# Side-chain substitutions in a minibinder designed against a Fusobacterium META domain protein

The target is a META domain-containing protein from Fusobacterium, and the sequence used may represent a single domain of it. Its site combines a strand surface rich in phenylalanine and arginine with neighbouring loops.

Target sequence: MKNLLLLVPMLFLLGACTELQRVPNAQPNVVTIADITSNDYVLTNIYPGQGLTVGFDDQGRIFGFSGLNRFFGKAKISDGTIEIQELATTRMSGPEDALIREVQYLEMLKRMTNISQNGNKLILSNDSGEKMTFEMKK

Starting minibinder, 73 residues: NNLLKESLSELNVPPYEPGAVEKFKESMKKAVKKLKEAGVSDEDFRFFMRVLIASLKDVIEIQEELKEEEEQQ

Computed backbone of the complex, before any changes:
Amino acid sequence: MKNLLLLVPMLFLLGACTELQRVPNAQPNVVTIADITSNDYVLTNIYPGQGLTVGFDDQGRIFGFSGLNRFFGKAKISDGTIEIQELATTRMSGPEDALIREVQYLEMLKRMTNISQNGNKLILSNDSGEKMTFEMKK
Amino acid sequence: NNLLKESLSELNVPPYEPGAVEKFKESMKKAVKKLKEAGVSDEDFRFFMRVLIASLKDVIEIQEELKEEEEQQ
Repeated sequence: MKNLLLLVPMLFLLGACTELQRVPNAQPNVVTIADITSNDYVLTNIYPGQGLTVGFDDQGRIFGFSGLNRFFGKAKISDGTIEIQELATTRMSGPEDALIREVQYLEMLKRMTNISQNGNKLILSNDSGEKMTFEMKK
Repeated sequence: NNLLKESLSELNVPPYEPGAVEKFKESMKKAVKKLKEAGVSDEDFRFFMRVLIASLKDVIEIQEELKEEEEQQ
């Protein structure tokens, strides 16, 4: 008897999961400059814990930390797409593993073509199946 | 952006060597002078200064980490 009553509340919670199918009707794929400016975003799905970042300003600039150097350039963002143009960096020297990771990070970043936001997450992706997931830095 | 990129060439300080913070500050002065002589907009100047300050903090953090490692030996 008691176990059956406990299952009824559990079924209500599972029923709430079916309402999550309604969330895909919301299209959170439109990212504007105003939505992402003034925030640093930290890369989490690749090279976690290395403090790699990306950010955007209201002048169409992209910038961040690539592990040893700071970078900046221009990015065009429209209708869920991103085009990252030439990136410039500071020219600090450092450990070989940090330099290799920096090159890989910046090259992957330049290959991104799609941008979306989901809460505190910023997601860059491309048609090759590569994905960079960032979390908003507080 | 070409002017900002050229000014970045002054920021080639080896951050893991002794005296990196002071060398970086000297490189910052050179980069700022170069940018002022080029006559960039106020917005570009403020952006560049944010990049320089962030880079200086990176160098300071590296030197603090090296000091902590030395003290643990």

All structures here are predictions, and every outcome is inferred from them rather than measured.

Initially, binder helix 1 lies against target Phe72 and Ala88, and the following binder loop runs along the target loop from Thr90 to Pro95. Helix 3 covers target Arg61, Phe63, Phe65 and Arg70. Each candidate is made from, and compared with, the best design so far, called the incumbent.

## Candidate 1: P14D and F24Y

Together, P14D and F24Y are predicted to weaken binding greatly. In the starting design, binder loop residue Pro14 grazes target Ser93, and Phe24 in helix 2 rests on target Met92. The candidate cannot be placed reliably, so neither the loss of a rigid proline nor the added hydroxyl can be singled out.

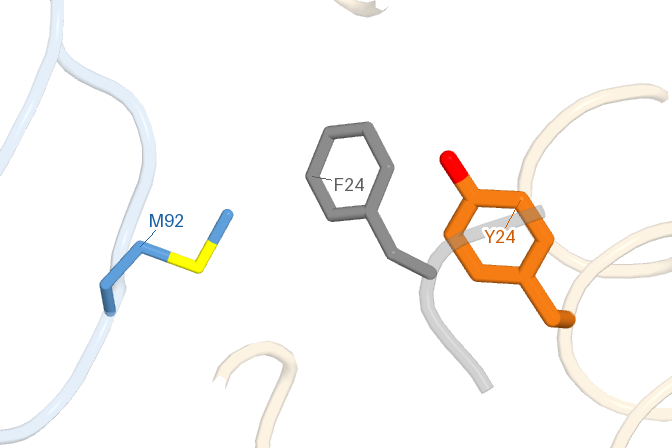
F24Y overlaid on the earlier pose near target Met92, with the old side chain gray, the new one orange and target residues blue. Here and below, any dashes link polar atoms that lie close in one sampled model; the text follows the consensus of the predictions, so the two can differ.

## Candidate 2: K5A

K5A, in helix 1, outperforms the starting design in silico and becomes the incumbent. Binder Lys5 forms a salt bridge with target Glu86 and contacts Ala88, whereas alanine only brushes target Phe72 and Ala88. Binder Ser9 gains contact with target Arg91, suggesting that the smaller side chain lets the helix settle in a way that outweighs the lost charge pair.

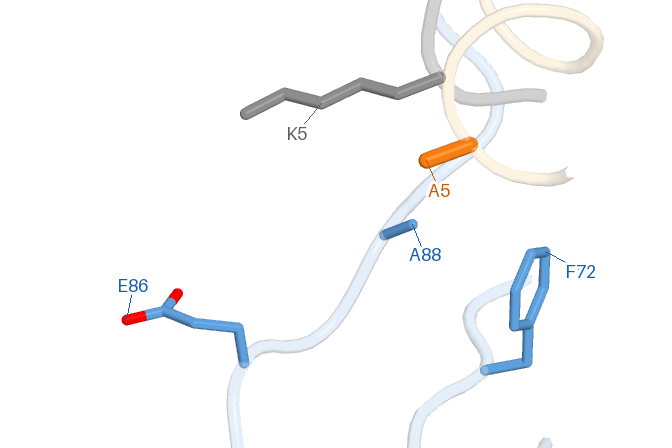
K5A beside target Phe72, Glu86 and Ala88.

## Candidate 3: S9W and S55Y

With S9W and S55Y, the design is far less likely to bind, by the model. Ser9 in binder helix 1 contacts target Arg91, while Ser55 in helix 3 lightly touches target Arg70, Thr90 and Met92. No dependable pose emerges for the candidate. Either aromatic ring may be too bulky for the space a serine occupies.

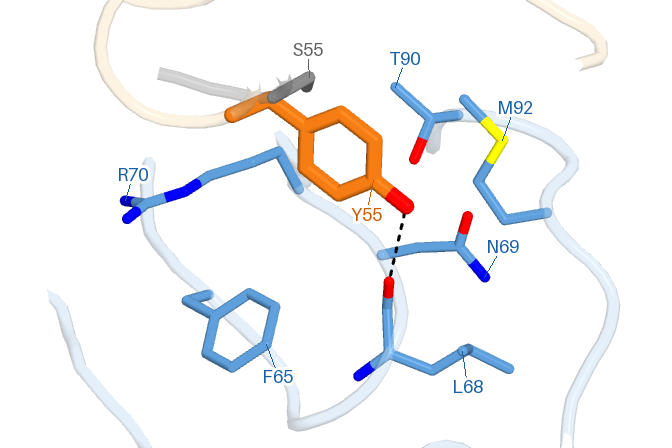
S55Y among target Phe65, Leu68, Asn69, Arg70, Thr90 and Met92.

## Candidate 4: S9Q and V51M

The pair S9Q and V51M is predicted to strengthen binding, and both join K5A in the incumbent. Binder Gln9 keeps the contact with target Arg91. In helix 3, Val51 scarcely reaches target Arg70 and Phe72, but methionine lies against both and against Phe71. Binder Asn1 also gains contact with target Phe72. The longer, flexible methionine plausibly fills a gap, although its effect is not separated from that of Gln9.

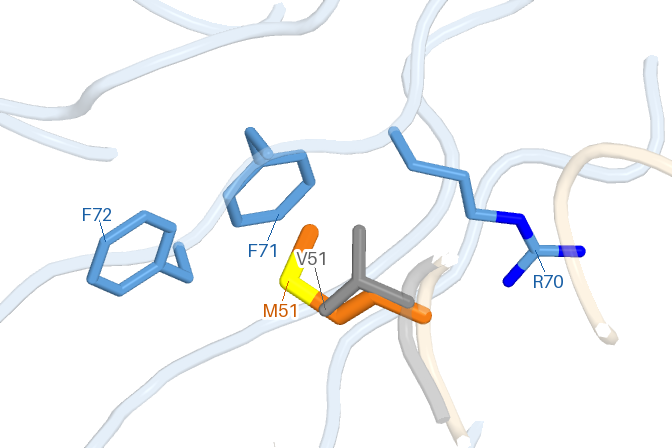
V51M beside target Arg70, Phe71 and Phe72.

## Candidate 5: A54M

A54M underperforms the incumbent in silico by a wide margin. Binder Ala54, in helix 3, sits against target Arg70, and the methionine variant has no trustworthy pose. A long side chain here may crowd that arginine, which pairs with binder Asp58 in the starting complex.

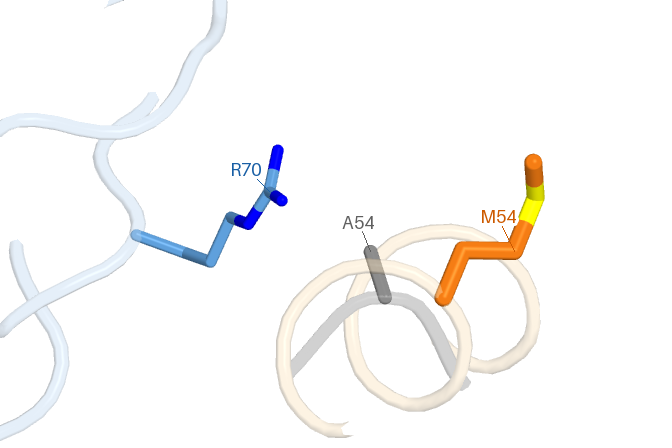
A54M overlaid on the earlier pose, with target Arg70.

## Candidate 6: L8I

L8I leaves predicted binding essentially unchanged and is not kept. In binder helix 1, Leu8 contacts target Phe72, Ala88 and Thr89. Isoleucine retains Phe72 and trades the others for Thr90, while binder Asn1 loses target Phe72. Aliphatic side chains of this size appear roughly interchangeable here.

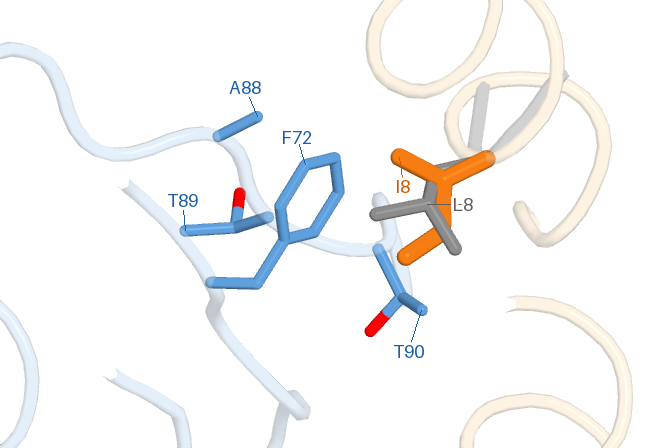
L8I with target Phe72, Ala88, Thr89 and Thr90.

## Candidate 7: N12E and V13D

Combining N12E and V13D makes binding much less likely, by the model. In the incumbent's loop, Asn12 leans on target Arg91 and Val13 on target Met92. Although glutamate could in principle pair with the arginine, the candidate finds no reliable placement. A charge beside nonpolar Met92 may be costly, but neither substitution is tested alone.

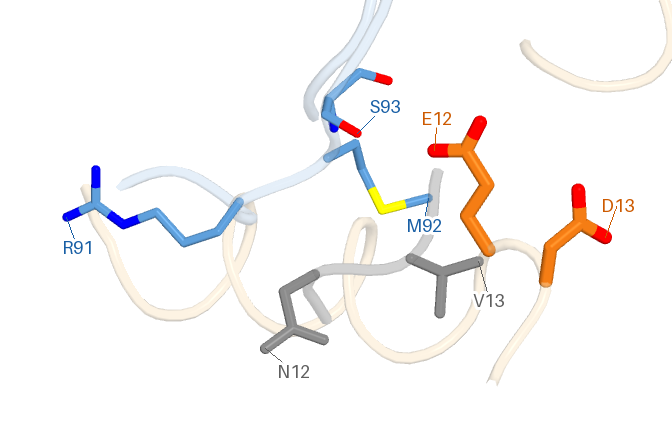
N12E and V13D overlaid on the earlier pose, with target Arg91, Met92 and Ser93.

## Candidate 8: E43I

E43I performs about as well as the incumbent in silico and is set aside. Glu43, in binder helix 3, contacts target Gln59 and forms a salt bridge with Arg61, but also lies near the target's Asp57 and Asp58. Isoleucine keeps only the Gln59 contact. Losing an attraction and relieving a repulsion may roughly cancel.

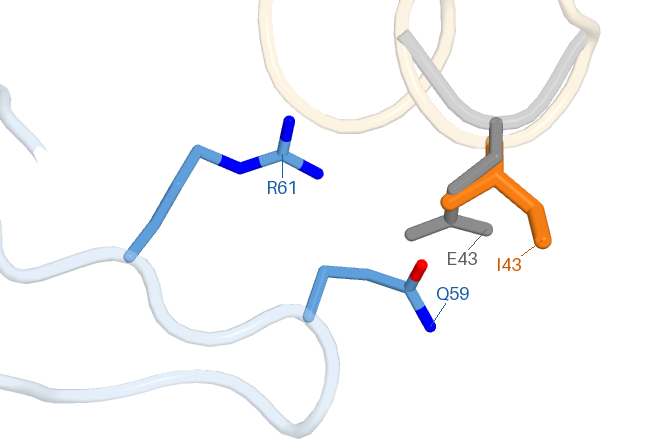
E43I beside target Gln59 and Arg61.

## Candidate 9: L8Y

L8Y is predicted to weaken binding sharply. Binder Leu8 fits against target Phe72, Ala88 and Thr89, whereas the tyrosine variant cannot be positioned with confidence. Tyrosine introduces both a ring and a polar hydroxyl, and this result alone does not distinguish their effects.

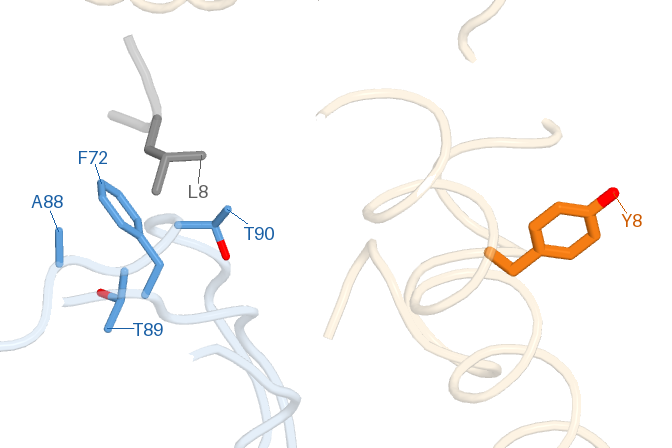
L8Y overlaid on the earlier pose, with target Phe72, Ala88, Thr89 and Thr90.

## Candidate 10: V13M and Y16M

The candidate carrying V13M and Y16M greatly underperforms in silico. Both binder loop positions keep their partners, target Met92 for residue 13 and target Pro95 for residue 16. Met13 even adds a backbone hydrogen bond to target Ser93. These contacts do not explain the decline.

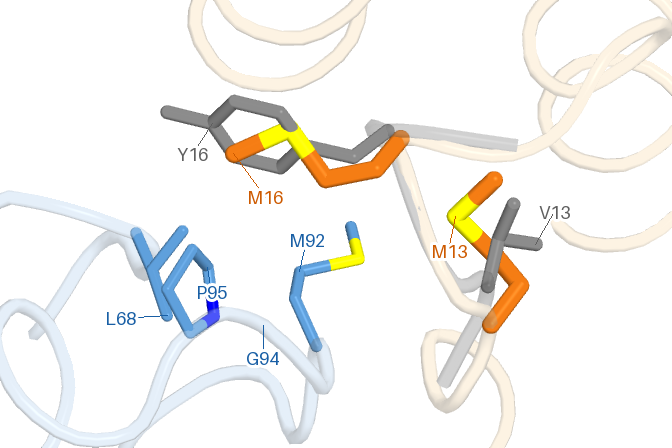
V13M and Y16M with target Leu68, Met92, Gly94 and Pro95.

## Candidate 11: L8F

L8F makes the design more likely to bind, by the model, and is carried forward. Binder Phe8 keeps target Phe72 and Thr89, gives up Ala88, and adds Arg70, Phe71 and Thr90, spanning strand and loop. Binder Gln9 now reaches target Ala88, and binder Tyr16 reaches target Gly94. Binder Met51 gains target Phe63 and loses Arg70, while binder Asn1 leaves target Phe72 and Lys74.

A flat, nonpolar ring seems to fill this site more completely than leucine. Because tyrosine differs only by its hydroxyl, that group probably accounts for the L8Y result, through crowding or burial without a hydrogen-bond partner.

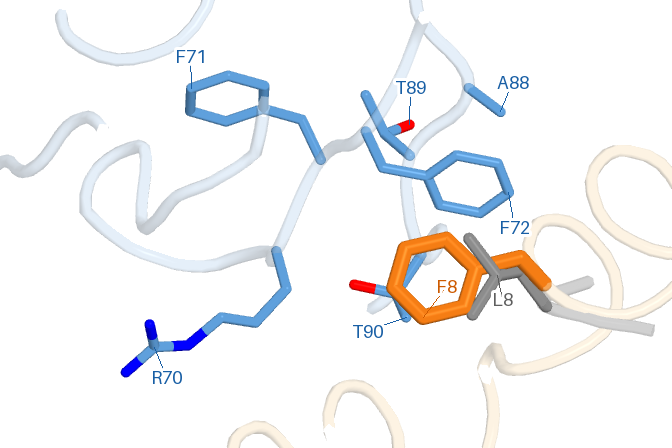
L8F among target Arg70, Phe71, Phe72, Ala88, Thr89 and Thr90.

## Candidate 12: A54G

A54G has no clear effect on predicted binding, so alanine stays. Without the methyl group, binder position 54 only skims target Arg70. That small contact appears to contribute little.

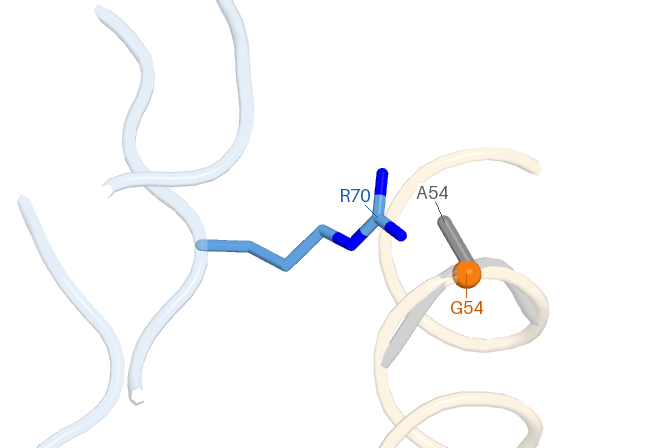
A54G beside target Arg70.

## Candidate 13: Q9L

Q9L underperforms the incumbent in silico. Binder Gln9 touches target Ala88 and Arg91, but leucine retains only Arg91. Elsewhere, binder Tyr16 shifts from target Gly94 to Leu68, and binder Val59 loses target Met92. A polar amide may suit this spot beside an arginine better than a branched hydrocarbon does.

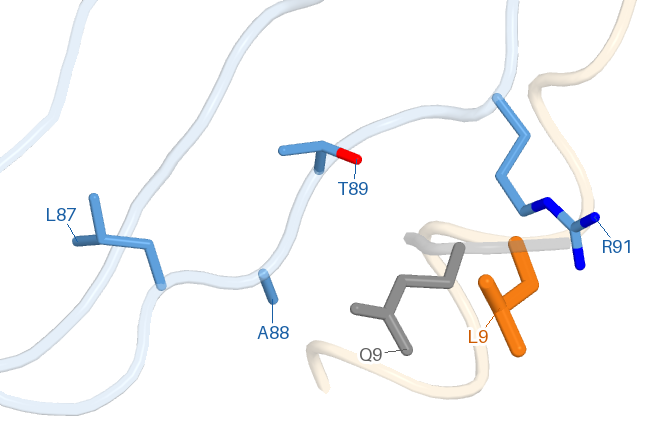
Q9L with target Leu87, Ala88, Thr89 and Arg91.

## Candidate 14: F8D

By the model, F8D leaves the design far less likely to bind. It removes the binder ring that bridges the target's Phe72 strand and Thr89 loop, and no credible pose remains. A short, charged side chain is costly to bury, consistent with a need for nonpolar bulk here.

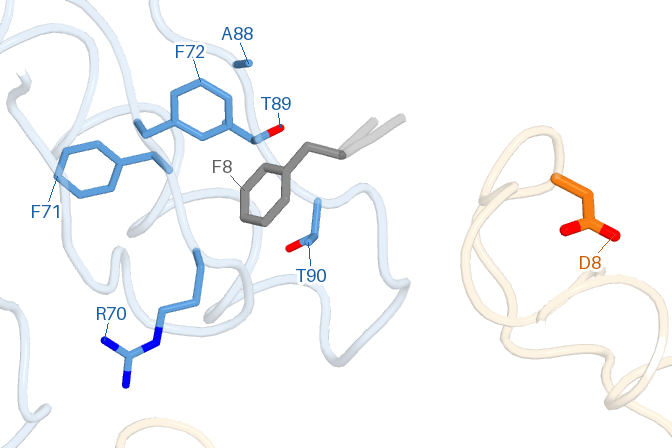
F8D overlaid on the earlier pose, with target Arg70 to Phe72 and Ala88 to Thr90.

## Candidate 15: E43D

E43D is on a par with the incumbent in silico and is not adopted. Binder Asp43 preserves the contact with target Gln59 and the salt bridge with Arg61, without the close approach to target Asp57. Taken with E43I, this suggests a tolerant position.

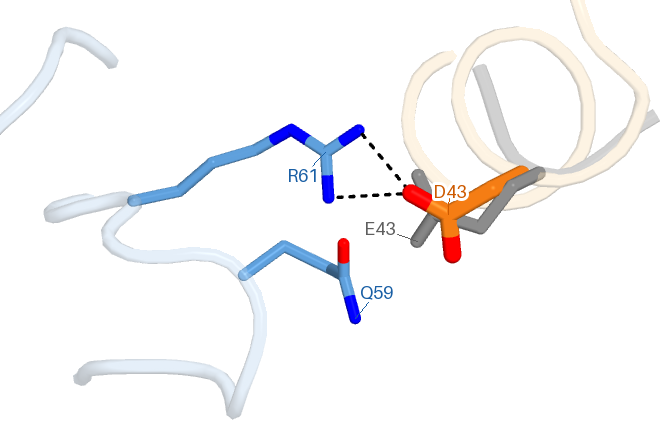
E43D beside target Gln59 and Arg61.

## Candidate 16: F8I and N12D

Introducing F8I with N12D is predicted to weaken binding. Binder Ile8 holds target Phe72 and Thr90 but loses Arg70, Phe71 and Thr89, while binder Asp12 contacts target Arg91 as asparagine does. Binder Met51 moves from target Phe63 to Arg70, Phe71 and Phe72, and binder Gln9 and Val59 lose target Ala88 and Met92, respectively. Loss of the ring is a plausible cause, though N12D may contribute.

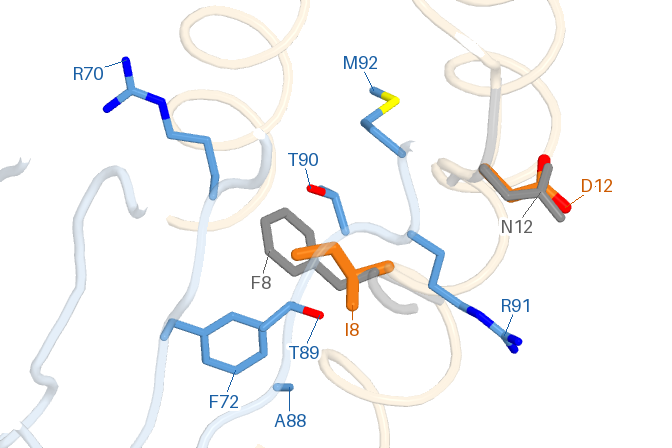
F8I and N12D with target Arg70, Phe72 and Ala88 to Met92.

## Candidate 17: A54M

A54M, now made on the incumbent containing Phe8, underperforms in silico. The decline is smaller than before, and this time binder Met54 can be placed, lying against target Arg70 as alanine does. The contacts reveal no cause, but the results with glycine, alanine and methionine together suggest limited room.

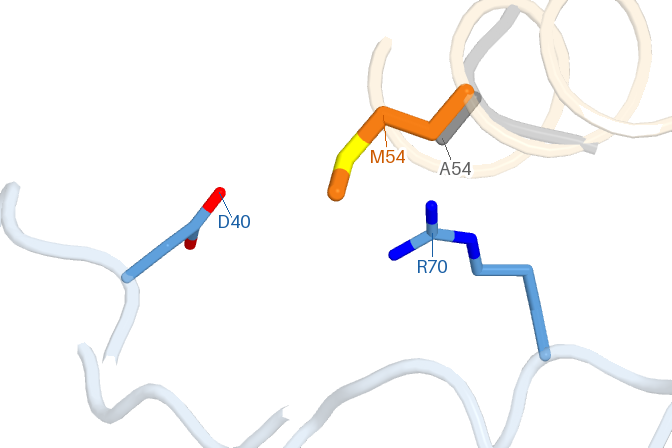
A54M with target Asp40 and Arg70.

## Candidate 18: P15A

With P15A, the design is about equally likely to bind, by the model, and the incumbent stands. Binder Ala15 keeps proline's contact with target Met92 and adds a backbone hydrogen bond to Ser93, plausibly because alanine has the amide hydrogen that proline lacks. Binder Val13 gains the same interactions. Greater loop flexibility may offset these additions.

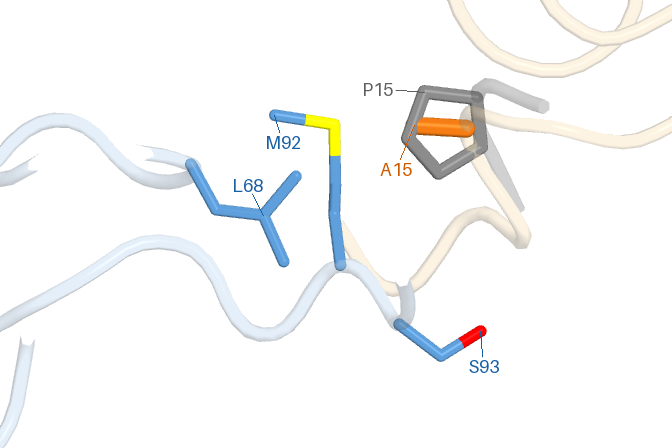
P15A with target Leu68, Met92 and Ser93.

## The design carrying K5A, L8F, S9Q and V51M

The best design overall is candidate 11, which far outperforms the starting design in silico and has a confidently predicted interface.

Final sequence: NNLLAESFQELNVPPYEPGAVEKFKESMKKAVKKLKEAGVSDEDFRFFMRMLIASLKDVIEIQEELKEEEEQQ

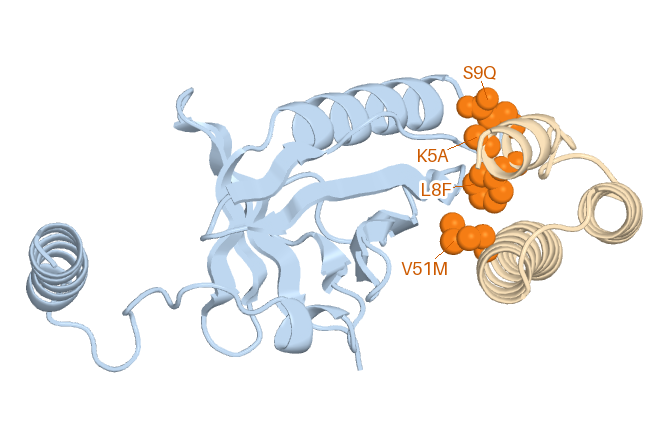
The whole final complex, with the target pale blue, the binder pale orange and side chains that differ from the start as orange spheres.

## What the predictions favor for this target

The clearest preference is for phenylalanine at binder position 8, between the target strand from Arg70 to Phe72 and the loop at Thr89 and Thr90. Nearby in the binder, the predictions favor alanine over lysine at position 5 and glutamine over leucine at position 9. Methionine at 51, which ends up against target Phe63, is favored jointly with Gln9.

Several binder residues support the modelled interface but are never varied. Leu4 and Phe47 cover target Phe72, Leu11 makes a backbone hydrogen bond with target Arg91, and Asp44 and Asp58 pair with target Arg61 and Arg70, respectively. Among the varied binder positions, 43 accepts glutamate, aspartate or isoleucine, 15 accepts proline or alanine, and 54 accepts alanine or glycine.

The predictions disfavor tyrosine or aspartate at binder position 8 and methionine at 54. They also disfavor large aromatics placed together at 9 and 55, and the pairs P14D with F24Y, N12E with V13D, and V13M with Y16M. Individual effects within these pairs are unresolved, but the results favor leaving the binder surface around target Met92 largely as it starts.